The target was a CYTH domain-containing protein from Pedobacter.

Target sequence: MGFAQKKKQAIVLPPPLFPATGLDYAVLEKRMACIYRNKYSPADRLKFFPFNQNRTVMLISFEPPDLRAEIIYTDTTKAPINTPVEEEVYHTLLEKKQKLDLTRIKEKKILSALEVDKLTDVLYNFGYTSTKSYKGLLIAESEGYMCYEPRNAIVFLDENGLVAEYMEICFECYNRKESSEKMKTGQFCNEKYDLIRKYFYTAGIKYGTNKDVH

Starting binder sequence: MTKEEIAKEVEKRLAEALRGKPKEERDKIIQEVVQKAKEEFKDKEVSVMRDERGNVKNIIVADEGAQKENLN

Folding the sequences together gives this model.
């Protein structure tokens, strides 16, 4: 199977589903492209939560979470219809104030100070190409409910080895789940997920980080 | 409602409508949710950006006419 995809327009997508309002998505995509700005020094980057908490930082890979079967009535006609349908219920292995279940982890890497420095550079010094205010325009990220099969995370452990914070990532889906709203993880410009994926791969975390999926 | 509130509501509706649905139904469901949002929030322009696989990447909420400024 061809695992590296050279594409600009890889798959014919259906036409836009709603009338365009004059918005040029190609212009928006260009403005959302990542650009490197040496905006934050190494010391500045360590002031962002949770890096400012002196936590052990670990990269992990894992099988996508076990799906818990949940029996529901999905027929829109009538209930109670005794035709149960299993619904995928995402269950993360990452819970704050809990030990990380090492039996569910495929690969792990505790980051050195130098490796953390590189990570914070990726997170905080790559951002949107245009930071110009979009007068009257809001562009909100989707929270990933449409495609989310995470295989990787950045985990912050306290001194007792408990999970203090995390960023769970689905590189295939370009989406993530952060452990709290307090996390300052930078701007997720278009290439950010690929930058983080390459960082994981270079650090030795290979599962979930290879662009051979399709 | 503010643009932020509209975006959160659209995200909520998408999440609820797509839960447990097979991939082949997702395009239609996304169309229906966004179309209903356009009809309900008439004083704004609601749309979505989708990735190569058709998943919703961004929810866009604009004041009338704002998109013309952003094309330049």
């Amino acid at each position: 199977m061809g695992f590296a995809q050279k594409k600009k327009q890889a798959i014919v997508l259906p036409p836009p589903l709603f009338p365009a309002t004059g918005l040029d998505y190609a212009v928006l995509e260009k403005r959302m492209a990542c650009i490197y700005r040496n905006k934050y020094s190494p010391a500045d980057r360590l002031k962002f939560f949770p890096f400012n908490q002196n936590r052990t930082v670990m990269l992990i890979s894992f099988e996508p979470p076990d799906l818990r079967a949940e029996i529901i009535y999905t027929d829109t006609t009538k209930a109670p219809i005794n035709t149960p349908v299993e619904e995928e219920v995402y269950h993360t292995l990452l819970e704050k104030k809990q030990k990380l279940d090492l039996t569910r982890i495929k690969e792990k890497k505790i980051l050195s100070a130098l490796e953390v420095d590189k990570l914070t550079d990726v997170l905080y010094n790559f951002g949107y190409t245009s930071t110009k205010s979009y007068k009257g325009l809001l562009i909100a990220e989707s929270e990933g409910y449409m495609c989310y099969e995470p295989r990787n995370a950045i985990v912050f452990l306290d001194e007792n080895g408990l999970v203090a914070e995390y960023m769970e990532i689905c590189f295939e889906c370009y989406n993530r789940k952060e452990s709290s709203e307090k996390m300052k993880t930078g701007q997720f410009c278009n290439e950010k997920y690929d930058l983080i994926r390459k960082y994981f791969y270079t650090a030795g975390i290979k599962y979930g980080t290879n662009k051979d999926v399709h | 409602m503010t643009k932020e509130e509209i975006a959160k509501e659209v995200e909520k509706r998408l999440a609820e409508a797509l839960r447990g649905k097979p991939k082949e139904e997702r395009d239609k469901i996304i169309q229906e949710v966004v179309q209903k949002a356009k009809e309900e929030f008439k004083d704004k322009e609601v749309s979505v950006m989708r990735d190569e696989r058709g998943n919703v990447k961004n929810i866009i909420v604009a004041d009338e006419g704002a998109q013309k400024e952003n094309l330049n």

All structures and changes in binding described here were predicted by a computational model, not observed in experiments.

## Mutant 1: Q31->M

The binder's Q31, in its second helix, rested against target L17. With methionine in its place, the design ranked about the same, and the starting binder remained the current lead. M31 lay against target F18 instead, and binder M49 picked up target E29. Trading one hydrophobic neighbor for the next apparently offered little.

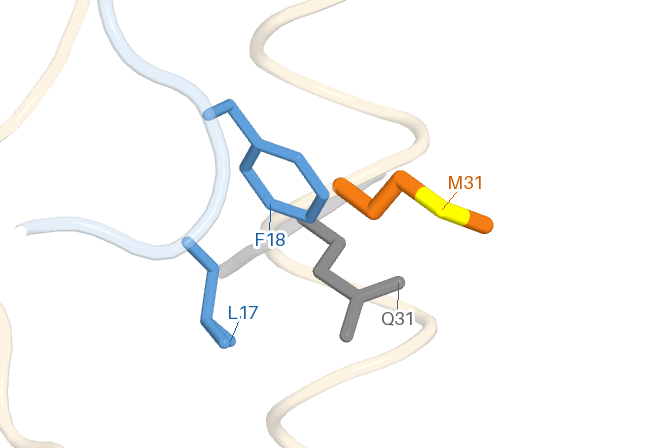
Binder Q31->M beside target L17 and F18, with the old side chain in gray, the new one in orange and target residues in blue. Dashes in these pictures mark polar contacts in a single prediction; the text follows the consensus of the predictions, so the two can differ.

## Mutant 2: A7->S

A7, in the binder's first helix, only grazed target L138 and A140. Changing it to serine left predicted affinity essentially unchanged, and the mutation was not kept. S7 grazed the same pair, and its added hydroxyl found no hydrogen-bond partner on the target, which probably explains the indifference.

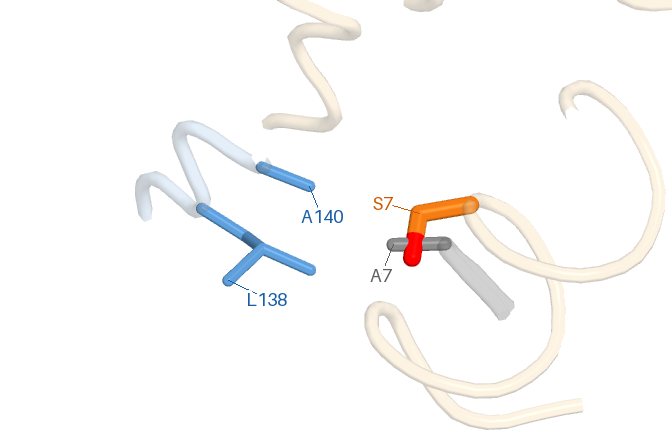
Binder A7->S with target L138 and A140.

## Mutant 3: E45->S

This mutation removed a negative charge from the binder's first strand, where E45 leaned on target T21. The mutant ranked level with the current lead and was set aside. The shorter serine just brushed target A20 and T21, so neither the glutamate's charge nor its reach seemed to have contributed much.

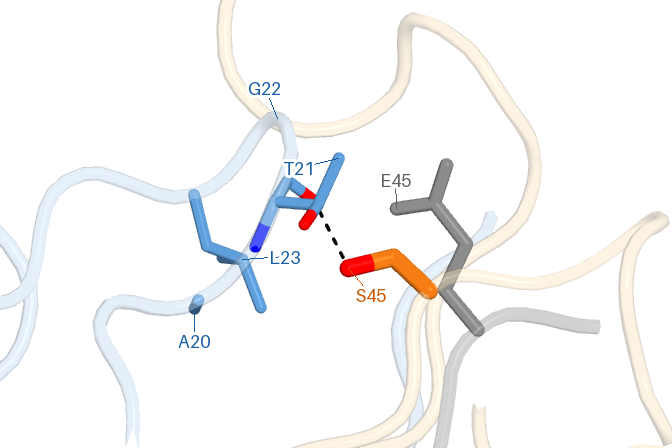
Binder E45->S near target A20, T21, G22 and L23.

## Mutant 4: K3->G

Near the start of the first helix, binder K3 lay against target G136 and L138. Predicted affinity hardly moved when glycine replaced it, and the current lead stood. G3 kept only a faint contact with L138, while binder M49 and L71 gained contacts with target E29 and L28, respectively. Either the lysine mattered little in this pose, or those gains offset its loss.

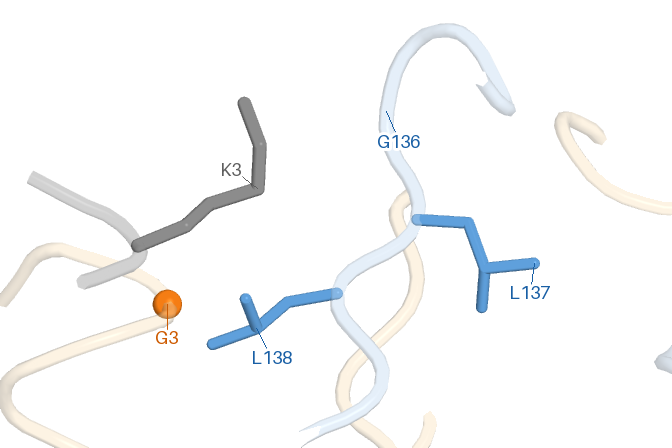
Binder K3->G alongside target G136, L137 and L138.

## Mutant 5: A66->F

A66, in the binder's C-terminal loop, touched only target G136. Phenylalanine here increased predicted affinity, and the mutant became the current lead.

The ring kept the G136 contact and also reached target L23 and L137, plausibly covering a hydrophobic surface that a methyl group could not span. The binder shifted on the target as well: its E11 gained a hydrogen bond to target Y145, and its L18 moved from target M146 to Y145. Some of the benefit may therefore have come from the new pose.

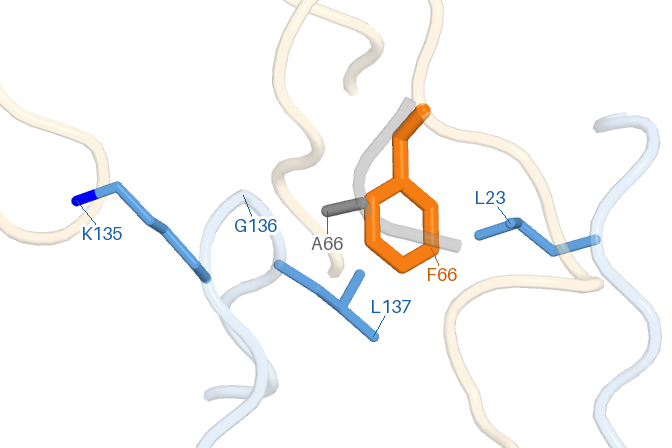
Binder A66->F among target L23, K135, G136 and L137.

## Mutant 6: K57->F/A62->I/N70->Y

Three binder positions received bulkier side chains. In the second strand, K57 shared a backbone hydrogen bond with target S142, and A62 lightly touched target G136 and L137. N70, in the terminal loop, grazed target Y134.

The mutant ranked far worse and was discarded. It could not be placed on the target with confidence, so there were no reliable new contacts to interpret. Crowding along the strand was one possibility, but no single mutation could be blamed.

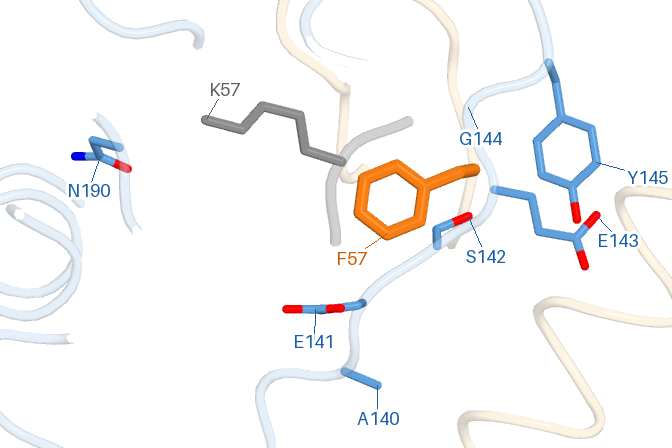
Binder K57->F, with the mutant laid onto the earlier design's pose, beside target A140 through Y145 and N190.

## Mutant 7: D51->N

D51, in the binder's first strand, made only glancing contact with target C173. Swapping its carboxylate for an amide gave a design that ranked better and took over as the current lead, carrying A66->F with it.

N51 hydrogen-bonded to the backbone of C173, and binder R53 settled against that same residue. Asparagine is about the size of aspartate but can donate a hydrogen bond, which may have suited this stretch of backbone. Shedding a negative charge near target E172 could also have helped.

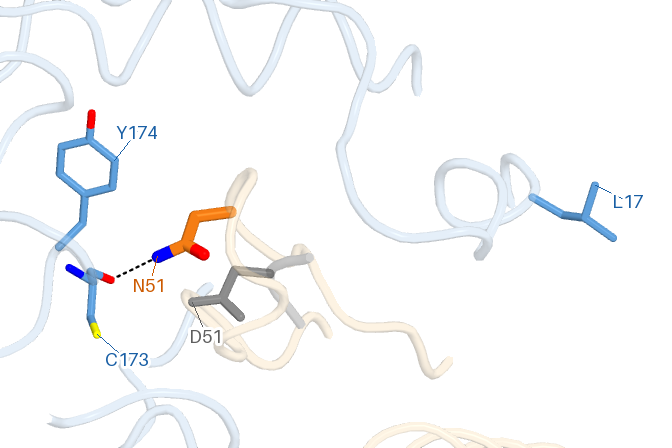
Binder D51->N with target L17, C173 and Y174.

## Mutant 8: E45->V/S47->L/I59->V

In the binder's first strand, E45 now only skimmed target A20 and T21, and S47 had no consistent partner. In the second, I59 paired its backbone with target A140 and rested against target S142. Predicted affinity decreased sharply, and none of the three mutations was kept.

V45 and L47 reached target T21 and P19, respectively, while V59 held the backbone bond but lost S142. Binder L14 also left target Y145, and a salt bridge between binder K23 and target E149 disappeared. These losses seemed to outweigh the new contacts, though each mutation's share was unresolved.

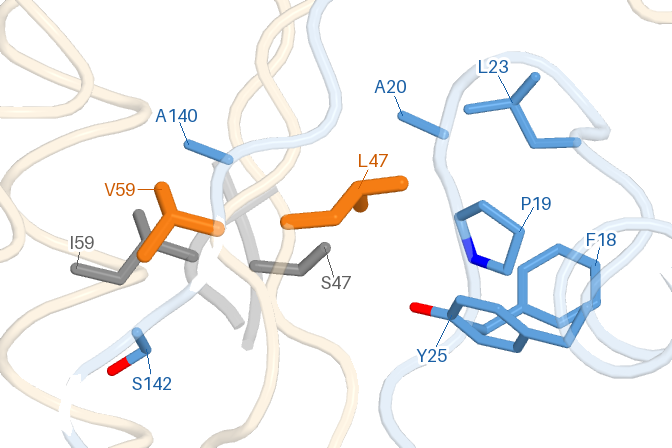
Binder S47->L/I59->V with target F18, P19, A20, L23, Y25, A140 and S142.

## Mutant 9: R53->Y

R53, in the loop between the binder's strands, formed a salt bridge with target E172, hydrogen-bonded to its backbone, and lay against both E172 and C173. The tyrosine mutant ranked worse, so arginine stayed.

Y53 touched target E172 and Y174 but made neither polar interaction, and binder E52 lost its contact with Y174. A neutral ring was probably a poor substitute for a positive charge next to an acidic residue.

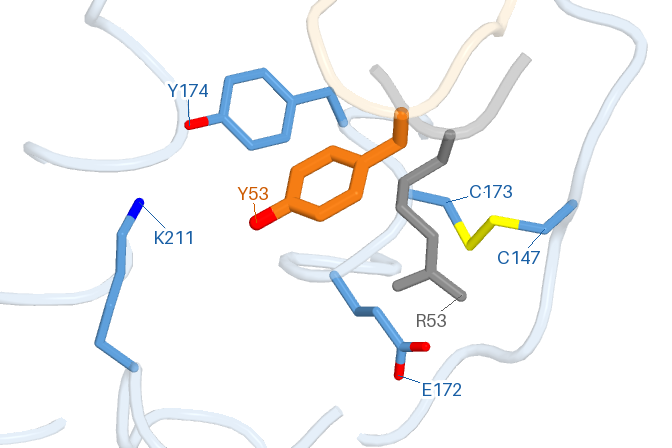
Binder R53->Y near target C147, E172, C173, Y174 and K211.

## Mutant 10: K12->R/R19->K/K68->A

Binder K12, in the first helix, had no lasting contact with the target. R19, in the loop after that helix, formed a salt bridge with target E87, and K68, in the terminal loop, brushed target G22. Together the mutations increased predicted affinity, and all three were carried forward in the current lead.

Neither R12 nor K19 engaged the target steadily, and A68 merely grazed target D24. Binder K3 did gain a hydrogen bond to the backbone of target K135, but with a salt bridge lost, the contacts did not readily explain the improvement or single out one mutation.

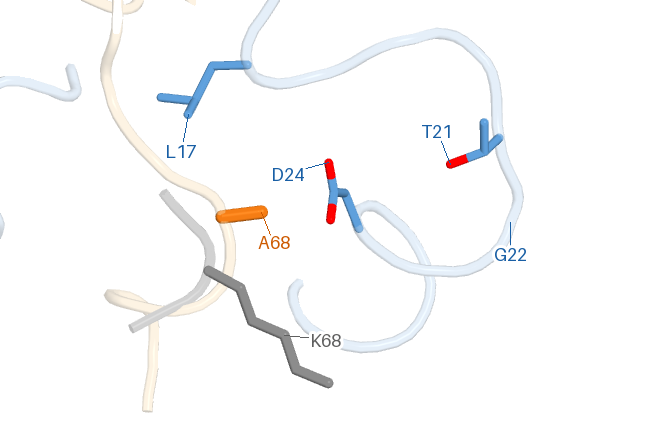
Binder K68->A with target L17, T21, G22 and D24.

## Mutant 11: V48->W

V48, in the binder's first strand, was by now only just in contact with target Y25. Tryptophan at this position decreased predicted affinity and was not retained.

For all its size, W48 managed only a light touch on target P15. Binder N51 gained contacts with target Y174, but binder A15 and I59 lost theirs with target Y145 and S142, respectively. Accommodating the large ring may have disturbed packing elsewhere.

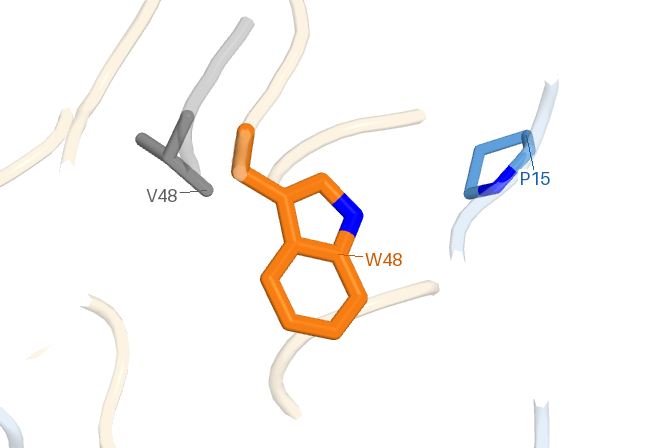
Binder V48->W and target P15.

## Mutant 12: E11->S

From the first helix, binder E11 lay against target S142 and Y145 and hydrogen-bonded to both. It also bonded to the backbone of target E143, whose negative charge sat close to its own. With serine there, the design ranked far worse, and the current lead was unchanged.

S11 kept only the bond to the E143 backbone, and binder R26 lost its hydrogen bond to the Y145 backbone. Serine was probably too short to sustain the network, a cost that exceeded any relief from charge repulsion.

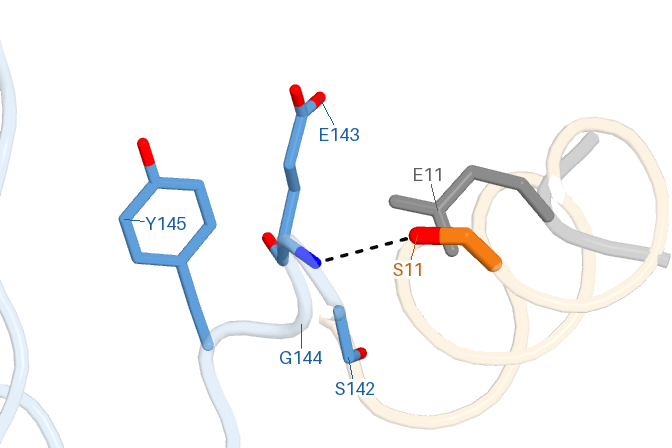
Binder E11->S beside target S142, E143, G144 and Y145.

## Mutant 13: E11->Q

Glutamine removed the charge of binder E11 while preserving the length with which it had reached target S142, E143 and Y145. Predicted affinity decreased, though less than with serine, and glutamate was retained.

Q11 still hydrogen-bonded to S142 and the E143 backbone, but no longer engaged Y145. Binder L14, L18 and R26 lost their contacts with that tyrosine too. Taken with the serine mutant, this suggested that length preserved part of the network, while the carboxylate helped hold Y145 against the binder.

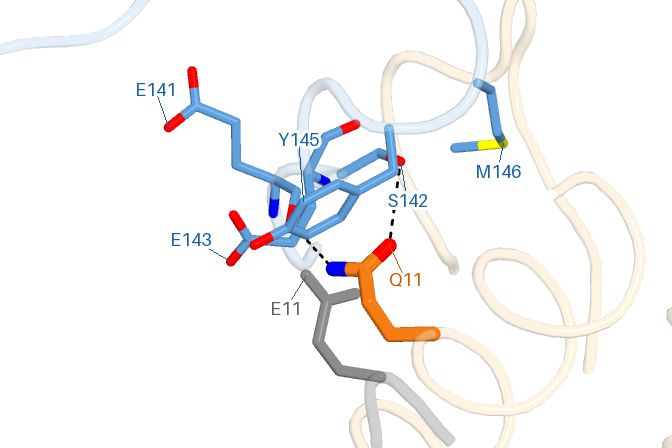
Binder E11->Q with target E141, S142, E143, Y145 and M146.

## Mutant 14: E11->M/N55->I/V56->G

Binder E11, the partner of target S142, E143 and Y145, changed along with two second-strand residues. N55 nestled against target G144, M146 and C147 and hydrogen-bonded to the backbones of M146, C147 and C173. V56 touched target S142, G144 and Y145 and paired its backbone with G144. A large decrease in predicted affinity followed, and the mutant was dropped.

In the shifted pose, M11 touched only S142, I55 grazed Y145, and G56 had no stable contact. The hydrocarbon-rich replacements could not reproduce the side-chain hydrogen bonds, and glycine may have loosened the strand. This fit the other E11 mutants, although the three effects could not be separated.

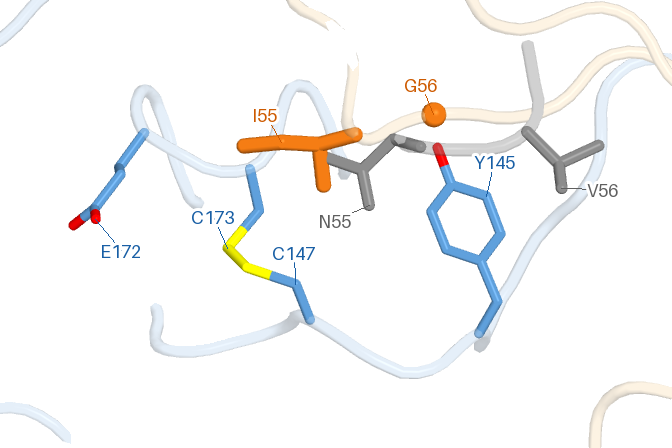
Binder N55->I/V56->G, with the old binder laid onto the new pose, near target Y145, C147, E172 and C173.

## Mutant 15: N58->I/I60->V/F66->Y

In the binder's second strand, N58 touched target I139 and hydrogen-bonded to the A140 backbone, while I60 skimmed target Y25, L28, L137 and L138. F66, in the terminal loop, lay against target Y134, G136 and L137. This combination ranked far worse and was not adopted.

I58 contacted target M32, I139 and A140 but lacked the hydrogen bond. V60 remained loosely engaged, and Y66 exchanged target Y134 for L23. Farther away, binder E11 let go of target S142, and binder K3 lost its bond to target K135. The lost polar contacts were a plausible cause, but this mutant alone could not show which mutation was responsible.

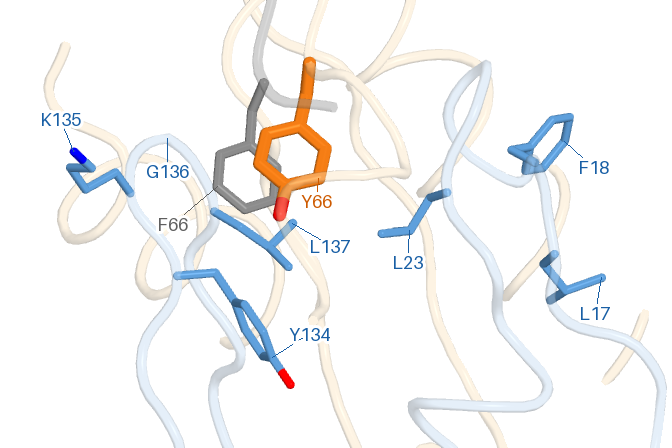
Binder F66->Y among target L17, F18, L23 and Y134 through L137.

## Mutant 16: I60->V

Here binder I60, with its light contacts to target Y25, L28, L137 and L138, was shortened on its own. The ranking stayed about the same, and the current lead kept isoleucine.

V60 made similarly faint contacts with target L23, L137, L138 and I139, so the extra carbon seemed dispensable. The previous mutant's large decrease therefore more likely arose from N58->I, F66->Y or the combination.

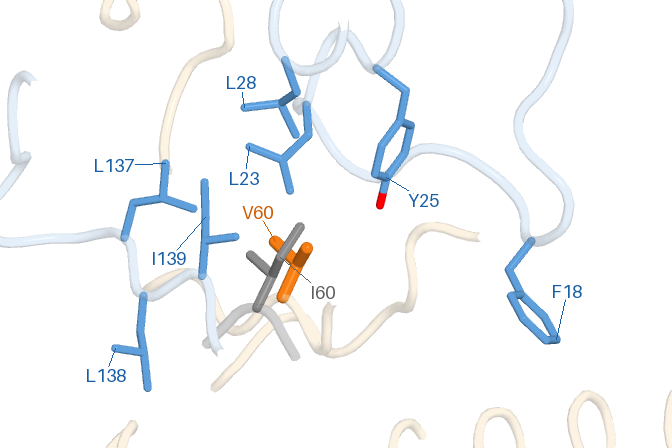
Binder I60->V with target F18, L23, Y25, L28 and L137 through I139.

## The final design and what the target favored

The best design overall was mutant 10, which carried K12->R/R19->K/D51->N/A66->F/K68->A. It ranked far better than the starting binder, and its interface was predicted with confidence.

Final binder sequence: MTKEEIAKEVERRLAEALKGKPKEERDKIIQEVVQKAKEEFKDKEVSVMRNERGNVKNIIVADEGFQAENLN

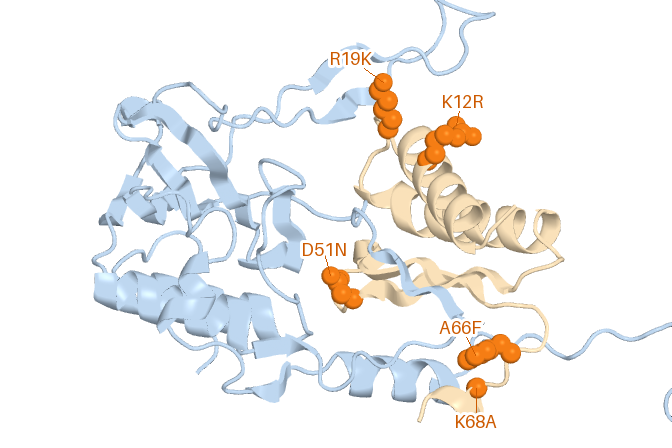
The whole final complex, with the target in pale blue, the binder in pale orange and side chains that differ from the start as orange spheres.

The predictions favored a binder that paired its backbone along target G136 to G144, here through V56, K57, I59, V61 and D63. Binder N55 and N58 added hydrogen bonds to the target backbone, though neither was tested alone. Beside this strand, glutamate at binder position 11 outranked glutamine and serine despite the nearby target E143. It engaged target Y145 together with binder L14, A15 and L18, while binder R26, D27 and I30 covered target M146.

At one end of the strand, the predictions preferred phenylalanine to alanine at binder position 66, against target Y134, G136 and L137. At the other, they favored a positive arginine at 53, facing target E172, and a neutral asparagine over aspartate at 51, although its bond to target C173 did not persist in the final model.

The changes to avoid, by these predictions, were shortening or neutralizing binder E11, trading the R53 salt bridge for an aromatic contact, and putting tryptophan at 48. Every triple mutant that altered the second strand also ranked far worse. The single mutations at binder positions 3, 7, 31, 45 and 60 made little predicted difference in the designs where they were tried.